The target is an archaeal protein containing a LAGLIDADG homing endonuclease domain. Its site comprises a short strand and flanking loops near the start of the chain, together with a helix near the end.

Target sequence: MRVDWNRHPVSVHSDDKEELERLVNFLKLKYSIRKRSLVMEDREEGGFLFFLYQPCDPRWVAEFMNL

The binder is a nanobody with this starting sequence: EVQLQASGGGLVQAGGSLRLSCAASGRTLYVIDMAWFRQAPGKEREFVTAINRYTGNTSYTDSVKGRFTISRDNAKNTVYLEMNSLKPEDTAVYYCATNRILYSYVPTSESQYAYWGQGTQVTVSS

In silico complex, binder last:
């Protein structure tokens, strides 16, 4: 999994679609992150991605990674 | 923007120890991985070690494992490199670097680091 804070909007990438769906639910339920795209195929790099349309703290994603 | 300040270099005898520091300032929320690279005269810059500030995960190049330890102090936005059992081969300019990309692994490639501090010279005499 990779999160790129150099992009506007911020992008979240993984080869594992279910990992991204779990992250989406984690951010929604715990941190009220609701402004984001659906998880979709990454046609440029392969795998899957979604976009964040509101601020997301890197520490929240790191928390998810440690679960 | 983020700025990196490396310090703690110097001259030391073989078998000695040094502690390097890399302090980040500015927009430090997005300082994800902090890495040390080194460049000896006439050689390419090489990866030494890195830490993810938020996961705590580390990576070390083989030649420093067991001798070097990277650690973090997030309250100070600083990472430390404890260098023990120093060898003449460790003589180099040491660079601190960071990125704004959170990976599930600790990145070890120079191209994965976009922000670089000034170097600090480490000289190990025989």
């Amino acid at each position: 999994m990779r999160v790129d804070w150099n992009r506007h909007p911020v992008s979240v990438h993984s080869d594992d679609k279910e990992e991204l769906e779990r992250l989406v639910n984690f951010l929604k339920l715990k941190y009220s992150i609701r402004k984001r795209s659906l998880v979709m195929e990454d046609r440029e790099e392969g795998g899957f991605l979604f976009f964040l349309y509101q601020p997301c703290d890197p520490r929240w994603v790191a928390e998810f990674m440690n679960l | 923007e983020v700025q990196l300040q490396a310090s703690g270099g110097g001259l030391v005898q073989a078998g000695g120890s040094l502690r390097l520091s890399c302090a980040a300032s500015g927009r430090t929320l997005y300082v994800i991985d902090m890495a040390w690279f080194r460049q000896a005269p006439g050689k390419e810059r090489e990866f030494v070690t890195a830490i993810n500030r938020y996961t705590g995960n580390t990576s070390y190049t083989d030649s420093v494992k067991g001798r070097f330890t990277i650690s973090r102090d997030n309250a100070k936005n600083t990472v430390y490199l404890e260098m023990n059992s120093l060898k003449p081969e460790d003589t180099a300019v040491y660079y601190c670097a960071t990125n704004r990309i959170l990976y599930s692994y600790v990145p070890t490639s120079e191209s994965q680091y976009a922000y670089w501090g000034q170097g600090t010279q480490v000289t190990v005499s025989s």

All structures and binding outcomes here are computed predictions, not measurements. Residues are numbered sequentially along each chain, without an antibody numbering scheme.

Initially, the binder's CDR3 loop runs along the target strand, with Arg100, Leu102 and Ser104 making backbone hydrogen bonds to target Trp5, Val3 and Met1, respectively. CDR1 and CDR2 rest against the helix. Each variant is made from and compared with the baseline, the best design so far.

Is the Ile101Trp + Tyr103Trp variant predicted to bind the target more strongly? No, it is predicted to bind far more weakly. In the baseline, both binder residues lie against target Arg2, and Ile101 also meets target Asp4. The variant has no reliable placement on the target. Two bulky indole rings may crowd the strand, but neither swap is tested alone.

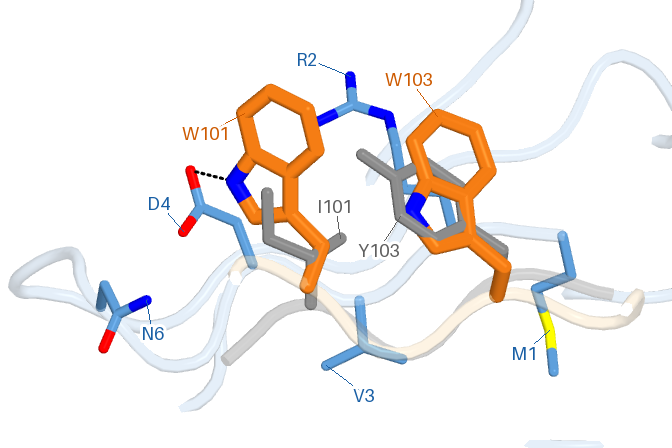
Ile101Trp + Tyr103Trp near target Arg2 and Asp4, with old side chains gray, new ones orange and target residues blue. Here and below, any dashes link polar atoms that lie close in one sampled model; the text goes by what most predictions agree on, which may be fewer bonds.

If only variants that improve binding are worth making, does Arg100Ile + Leu102Trp qualify? It does not; predicted binding drops sharply. Binder Arg100 uses its side chain as well as its backbone to hydrogen-bond to target Trp5, while Leu102 nestles among target Trp5, Val61 and Met65. No dependable complex emerges. Lost polar contact, an overfilled hydrophobic patch or both could be responsible.

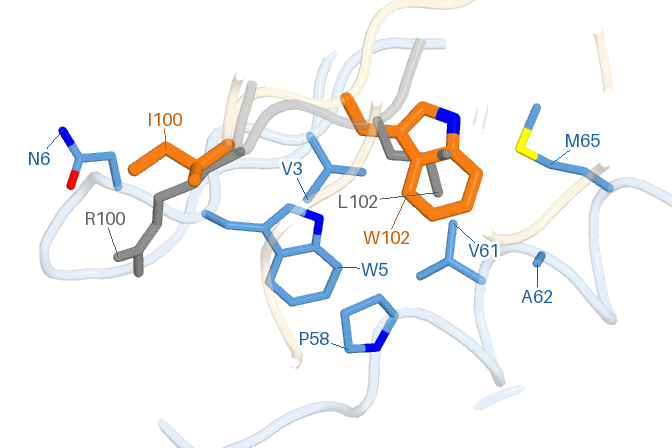
Arg100Ile + Leu102Trp with target Val3, Trp5, Val61 and Met65.

Would Ile101Trp + Ser104His be preferred over the baseline for engaging the target? No, the baseline is expected to bind much better. The swaps enlarge the binder residues lying against target Arg2 and Asp4 and bonded to target Met1. Their new contacts are uncertain, though added bulk may disturb the backbone pairing.

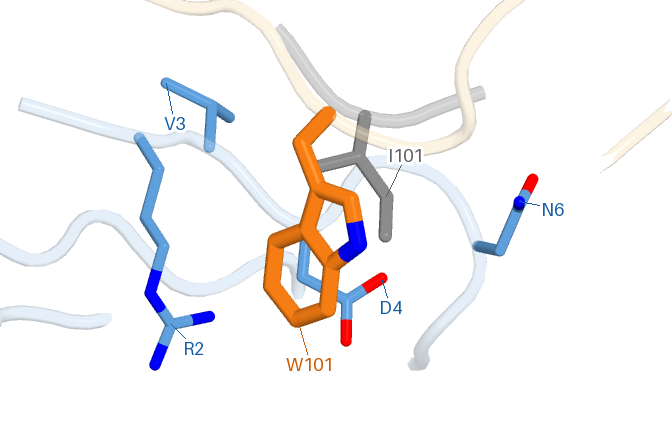
Ile101Trp beside target Arg2, Val3 and Asp4.

How should Leu29Arg + Arg100Trp rank against the baseline? Far below it in predicted binding. Binder Leu29, which touches target Pro58, becomes charged, and the arginine that bonds to the backbone of target Trp5 becomes a rigid aromatic. The variant cannot be placed with confidence, and the two effects cannot be separated.

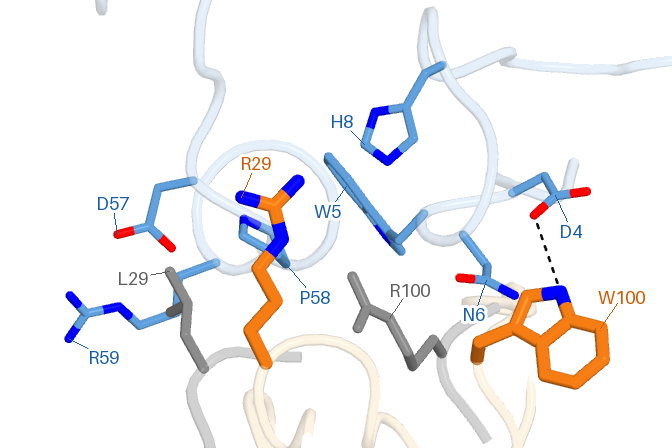
Leu29Arg + Arg100Trp near target Trp5, Asn6 and Pro58.

Following Tyr30Pro, how does the binder compare with the baseline? It is predicted to bind better and becomes the new baseline. Proline keeps this CDR1 position against target Trp5 and Pro58. Elsewhere, binder Ile32 and Arg100 gain packing against target Trp5, and binder Thr55 reaches target Leu67. In exchange, the binder gives up the packing of Leu29 against target Pro58 and of Leu102 against target Met65, plus the Ser104 side-chain bond to target Met1. A compact, rigid ring plausibly lets the loops settle more closely around the target's tryptophan.

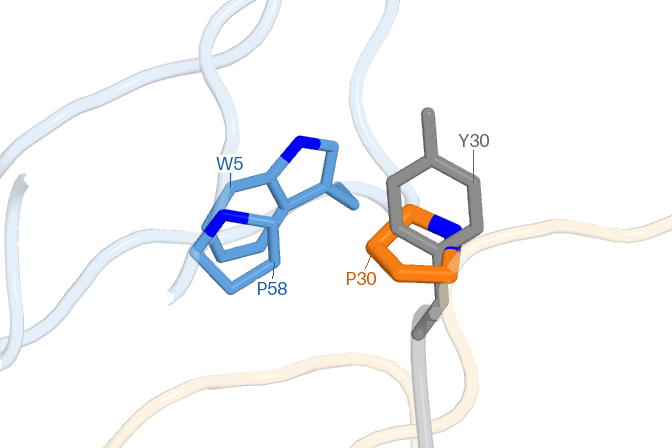
Tyr30Pro beside target Trp5 and Pro58.

Is the Arg100Leu variant expected to bind more strongly? No, its computed binding is far weaker. Leucine preserves the backbone pairing with target Trp5 and rests against target Trp5 and Asn6, but arginine's side-chain hydrogen bonds to those residues disappear. This suggests that nonpolar contact alone cannot replace a long side chain with a polar tip.

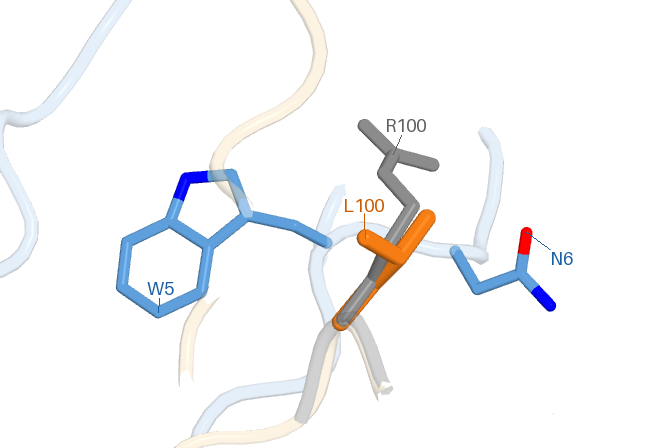
Arg100Leu beside target Trp5 and Asn6.

On a budget reserved for stronger binders, does Pro30Val + Leu102Val earn a place? It does not; modelled binding falls steeply. Both binder residues contact target Trp5 in the baseline, with Pro30 also meeting target Pro58 and Leu102 meeting target Val61. The variant finds no convincing fit. Valine is hydrophobic too, so shape or reach probably matters at one or both positions.

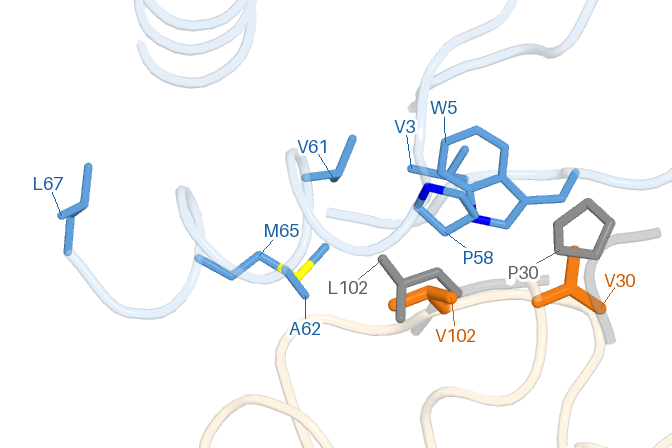
Pro30Val + Leu102Val with target Trp5, Pro58 and Val61.

Would Ala114Lys be chosen over the baseline? Yes, it is predicted to bind better, and the swap joins Tyr30Pro in the baseline. The CDR3 alanine has no consistent contact with the target, and lysine only grazes target Asn6. So slight a contact does not explain the gain.

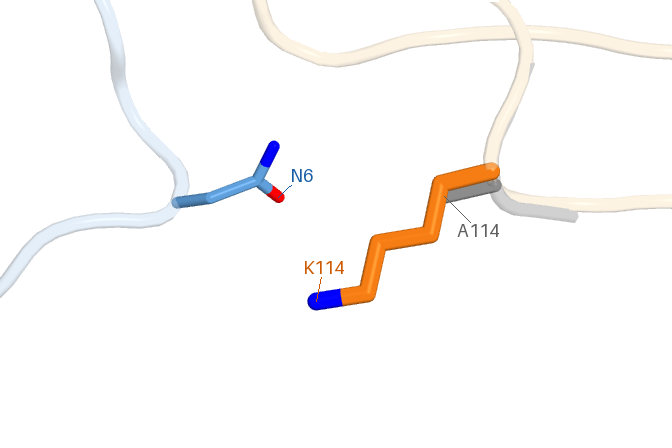
Ala114Lys near target Asn6.

Where does Arg100Thr rank against the baseline? Its predicted binding is far below. Binder Arg100 both lies against target Trp5 and hydrogen-bonds to its backbone, whereas the threonine variant yields no trustworthy arrangement. Threonine is polar, but probably too short to do the same work.

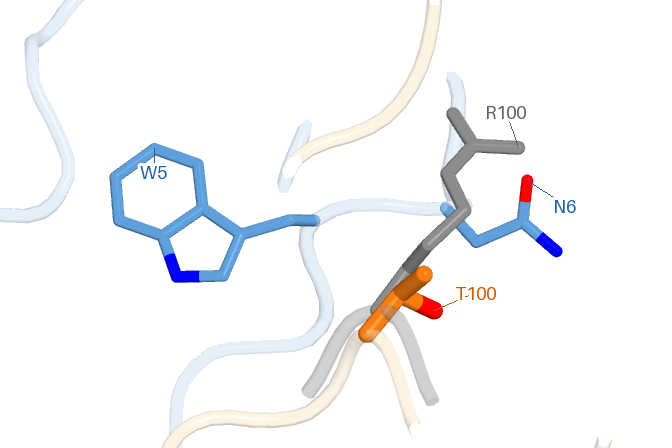
Arg100Thr with target Trp5 and Asn6.

After Pro30Arg, how does binding compare with the baseline? It is predicted to be much worse. Proline's contacts with target Trp5 and Pro58 give way to an uncertain interface. A long, charged side chain seems a poor match for these rings, where even tyrosine fares less well than proline.

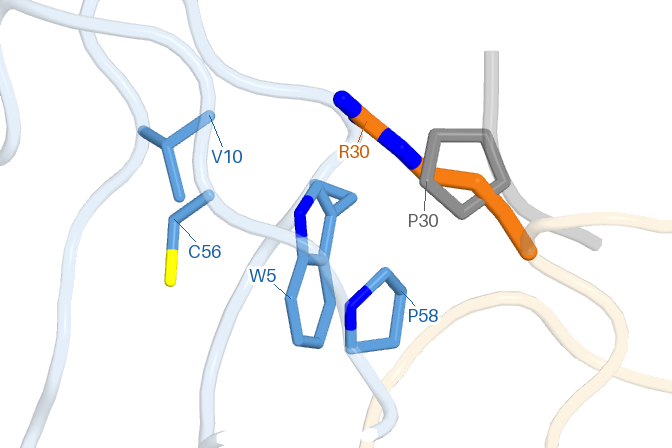
Pro30Arg among target Trp5, Val10, Cys56 and Pro58.

Is the Ser104Gly variant predicted to hold the target more tightly? No, it appears comparable, so serine stays. In this baseline, binder Ser104 only brushes target Met1, Met65 and Leu67, and glycine does likewise. The hydroxyl apparently contributes little here.

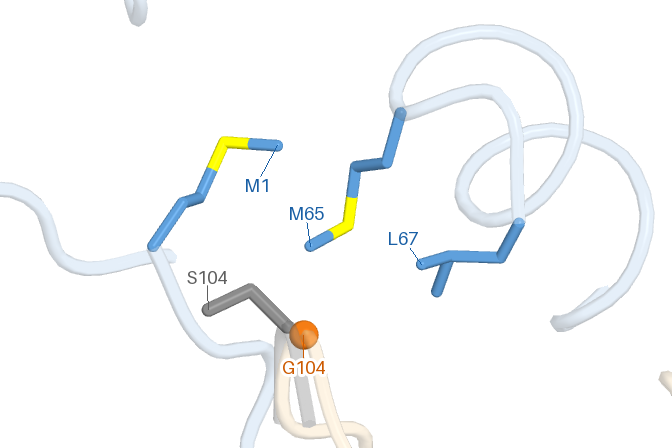
Ser104Gly near target Met1, Met65 and Leu67.

With improved binding as the requirement, does Tyr54Trp + Ile101Phe qualify? It does not; expected binding declines greatly. Binder Tyr54, in CDR2, lies against target Pro58 and Arg59, and binder Ile101 against target Arg2 and Asp4. Neither new ring can be located reliably. Every variant with an aromatic at position 101 fares badly, hinting at a poor fit, but each carries a second swap.

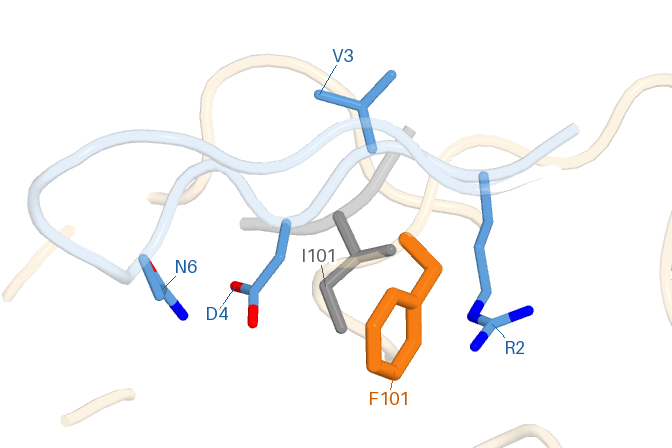
Ile101Phe beside target Arg2, Val3 and Asp4.

Would Arg100Ile on its own be preferred to the baseline? No, the baseline is modelled as binding far better. Arginine's packing and hydrogen bonding at target Trp5 are replaced by no clear binding mode. This time the swap is damaging without Leu102Trp, consistent with a need for both reach and hydrogen bond donors.

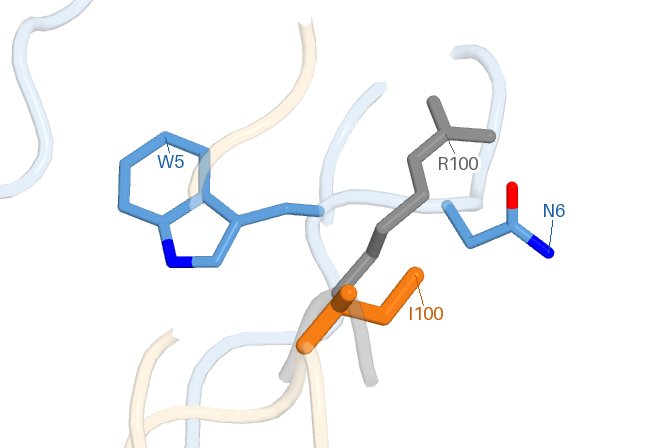
Arg100Ile beside target Trp5 and Asn6.

How should Tyr115Glu be ranked against the baseline? Below it in predicted binding. Binder Tyr115, in CDR3, hydrogen-bonds to target Asn6, while glutamate makes no lasting contact. The tyrosine ring likely holds its hydroxyl where the shorter, more flexible glutamate does not stay.

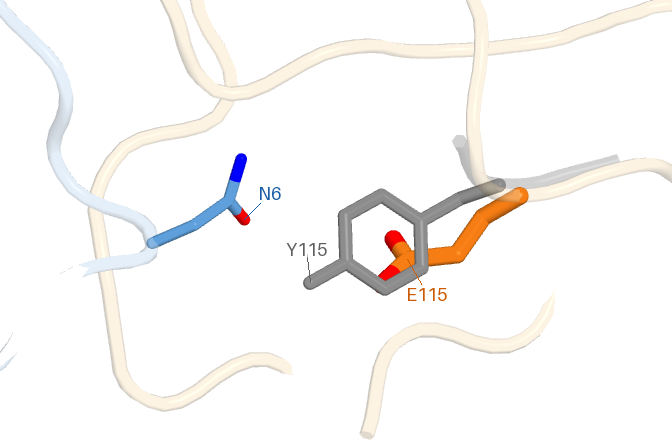
Tyr115Glu near target Asn6.

Following Ser104Trp + Tyr115His, how does the binder compare with the baseline? It is computed to bind far worse. The swaps remove the hydroxyl that bonds to target Asn6 and put a large ring where serine skims target Met1, Met65 and Leu67. The resulting complex is too uncertain to show which matters more.

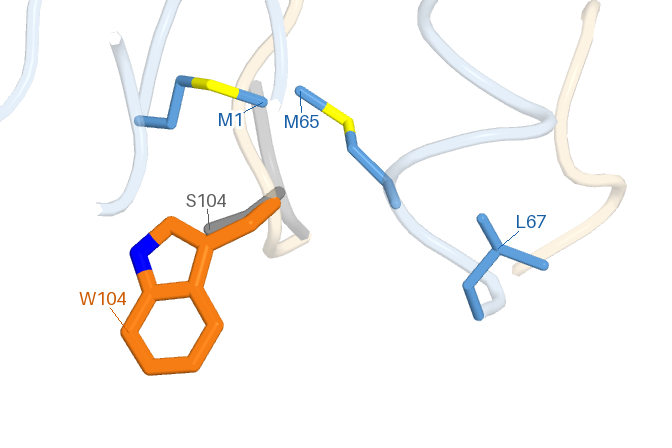
Ser104Trp with target Met1, Met65 and Leu67.

Is the Leu29Glu + Tyr103Ile variant predicted to bind more strongly? Yes, it appears stronger, and both swaps enter the baseline. Binder Leu29 makes only glancing contact with target His8, and glutamate has no steady partner. Isoleucine rests against target Arg2, as tyrosine does. The contacts leave the gain unexplained. Glutamate may suit an exposed position, and beta-branched isoleucine may favor an extended backbone, but neither can be credited separately.

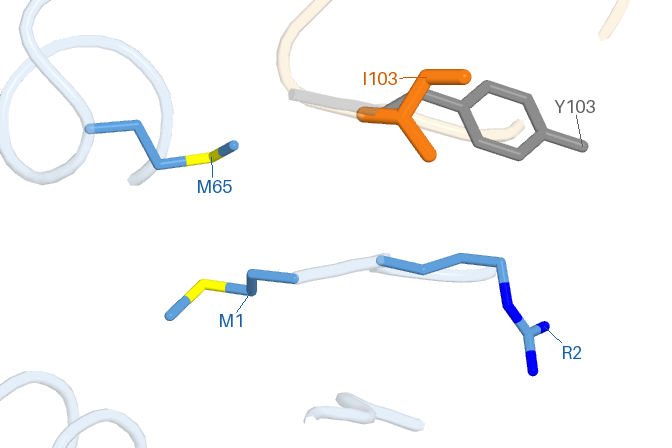
Tyr103Ile near target Met1, Arg2 and Met65.

The best design overall carries Leu29Glu + Tyr30Pro + Tyr103Ile + Ala114Lys. It is predicted to bind far better than the starting nanobody, with a confidently modelled interface.

Final sequence: EVQLQASGGGLVQAGGSLRLSCAASGRTEPVIDMAWFRQAPGKEREFVTAINRYTGNTSYTDSVKGRFTISRDNAKNTVYLEMNSLKPEDTAVYYCATNRILISYVPTSESQYKYWGQGTQVTVSS

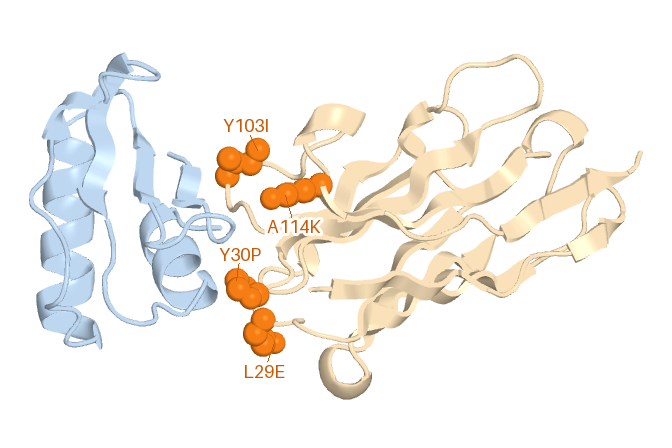
The final complex, with the target pale blue, the binder pale orange and the side chains that differ from the start as orange spheres.

The predictions favor a binder whose CDR3 pairs its backbone with target Val3 and Trp5 and whose side chains gather around that tryptophan. At binder position 100, arginine outperforms leucine, isoleucine and threonine, although its side-chain hydrogen bonds vary between baselines, and in the final model that side chain simply lies against target Trp5 and Asn6. Aliphatic residues serve well next to it: Ile101 and Ile103 against target Arg2, and Leu102 against target Trp5, Val61 and Ala62. In CDR1, compact Pro30 and nonpolar Ile32 cover target Trp5 and Pro58. Binder Tyr54 meets the helix, Thr55 meets target Leu67, and Tyr115 supplies a hydrogen bond to target Asn6.

At the binder's margins, the predictions favor lysine at 114, accommodate glutamate at 29 and accept serine or glycine at 104. They argue against replacing Arg100 or Tyr115 and against arginine at 30. On the weaker evidence of paired swaps, they also discourage resizing Leu102 or adding bulky aromatics along positions 101 to 104.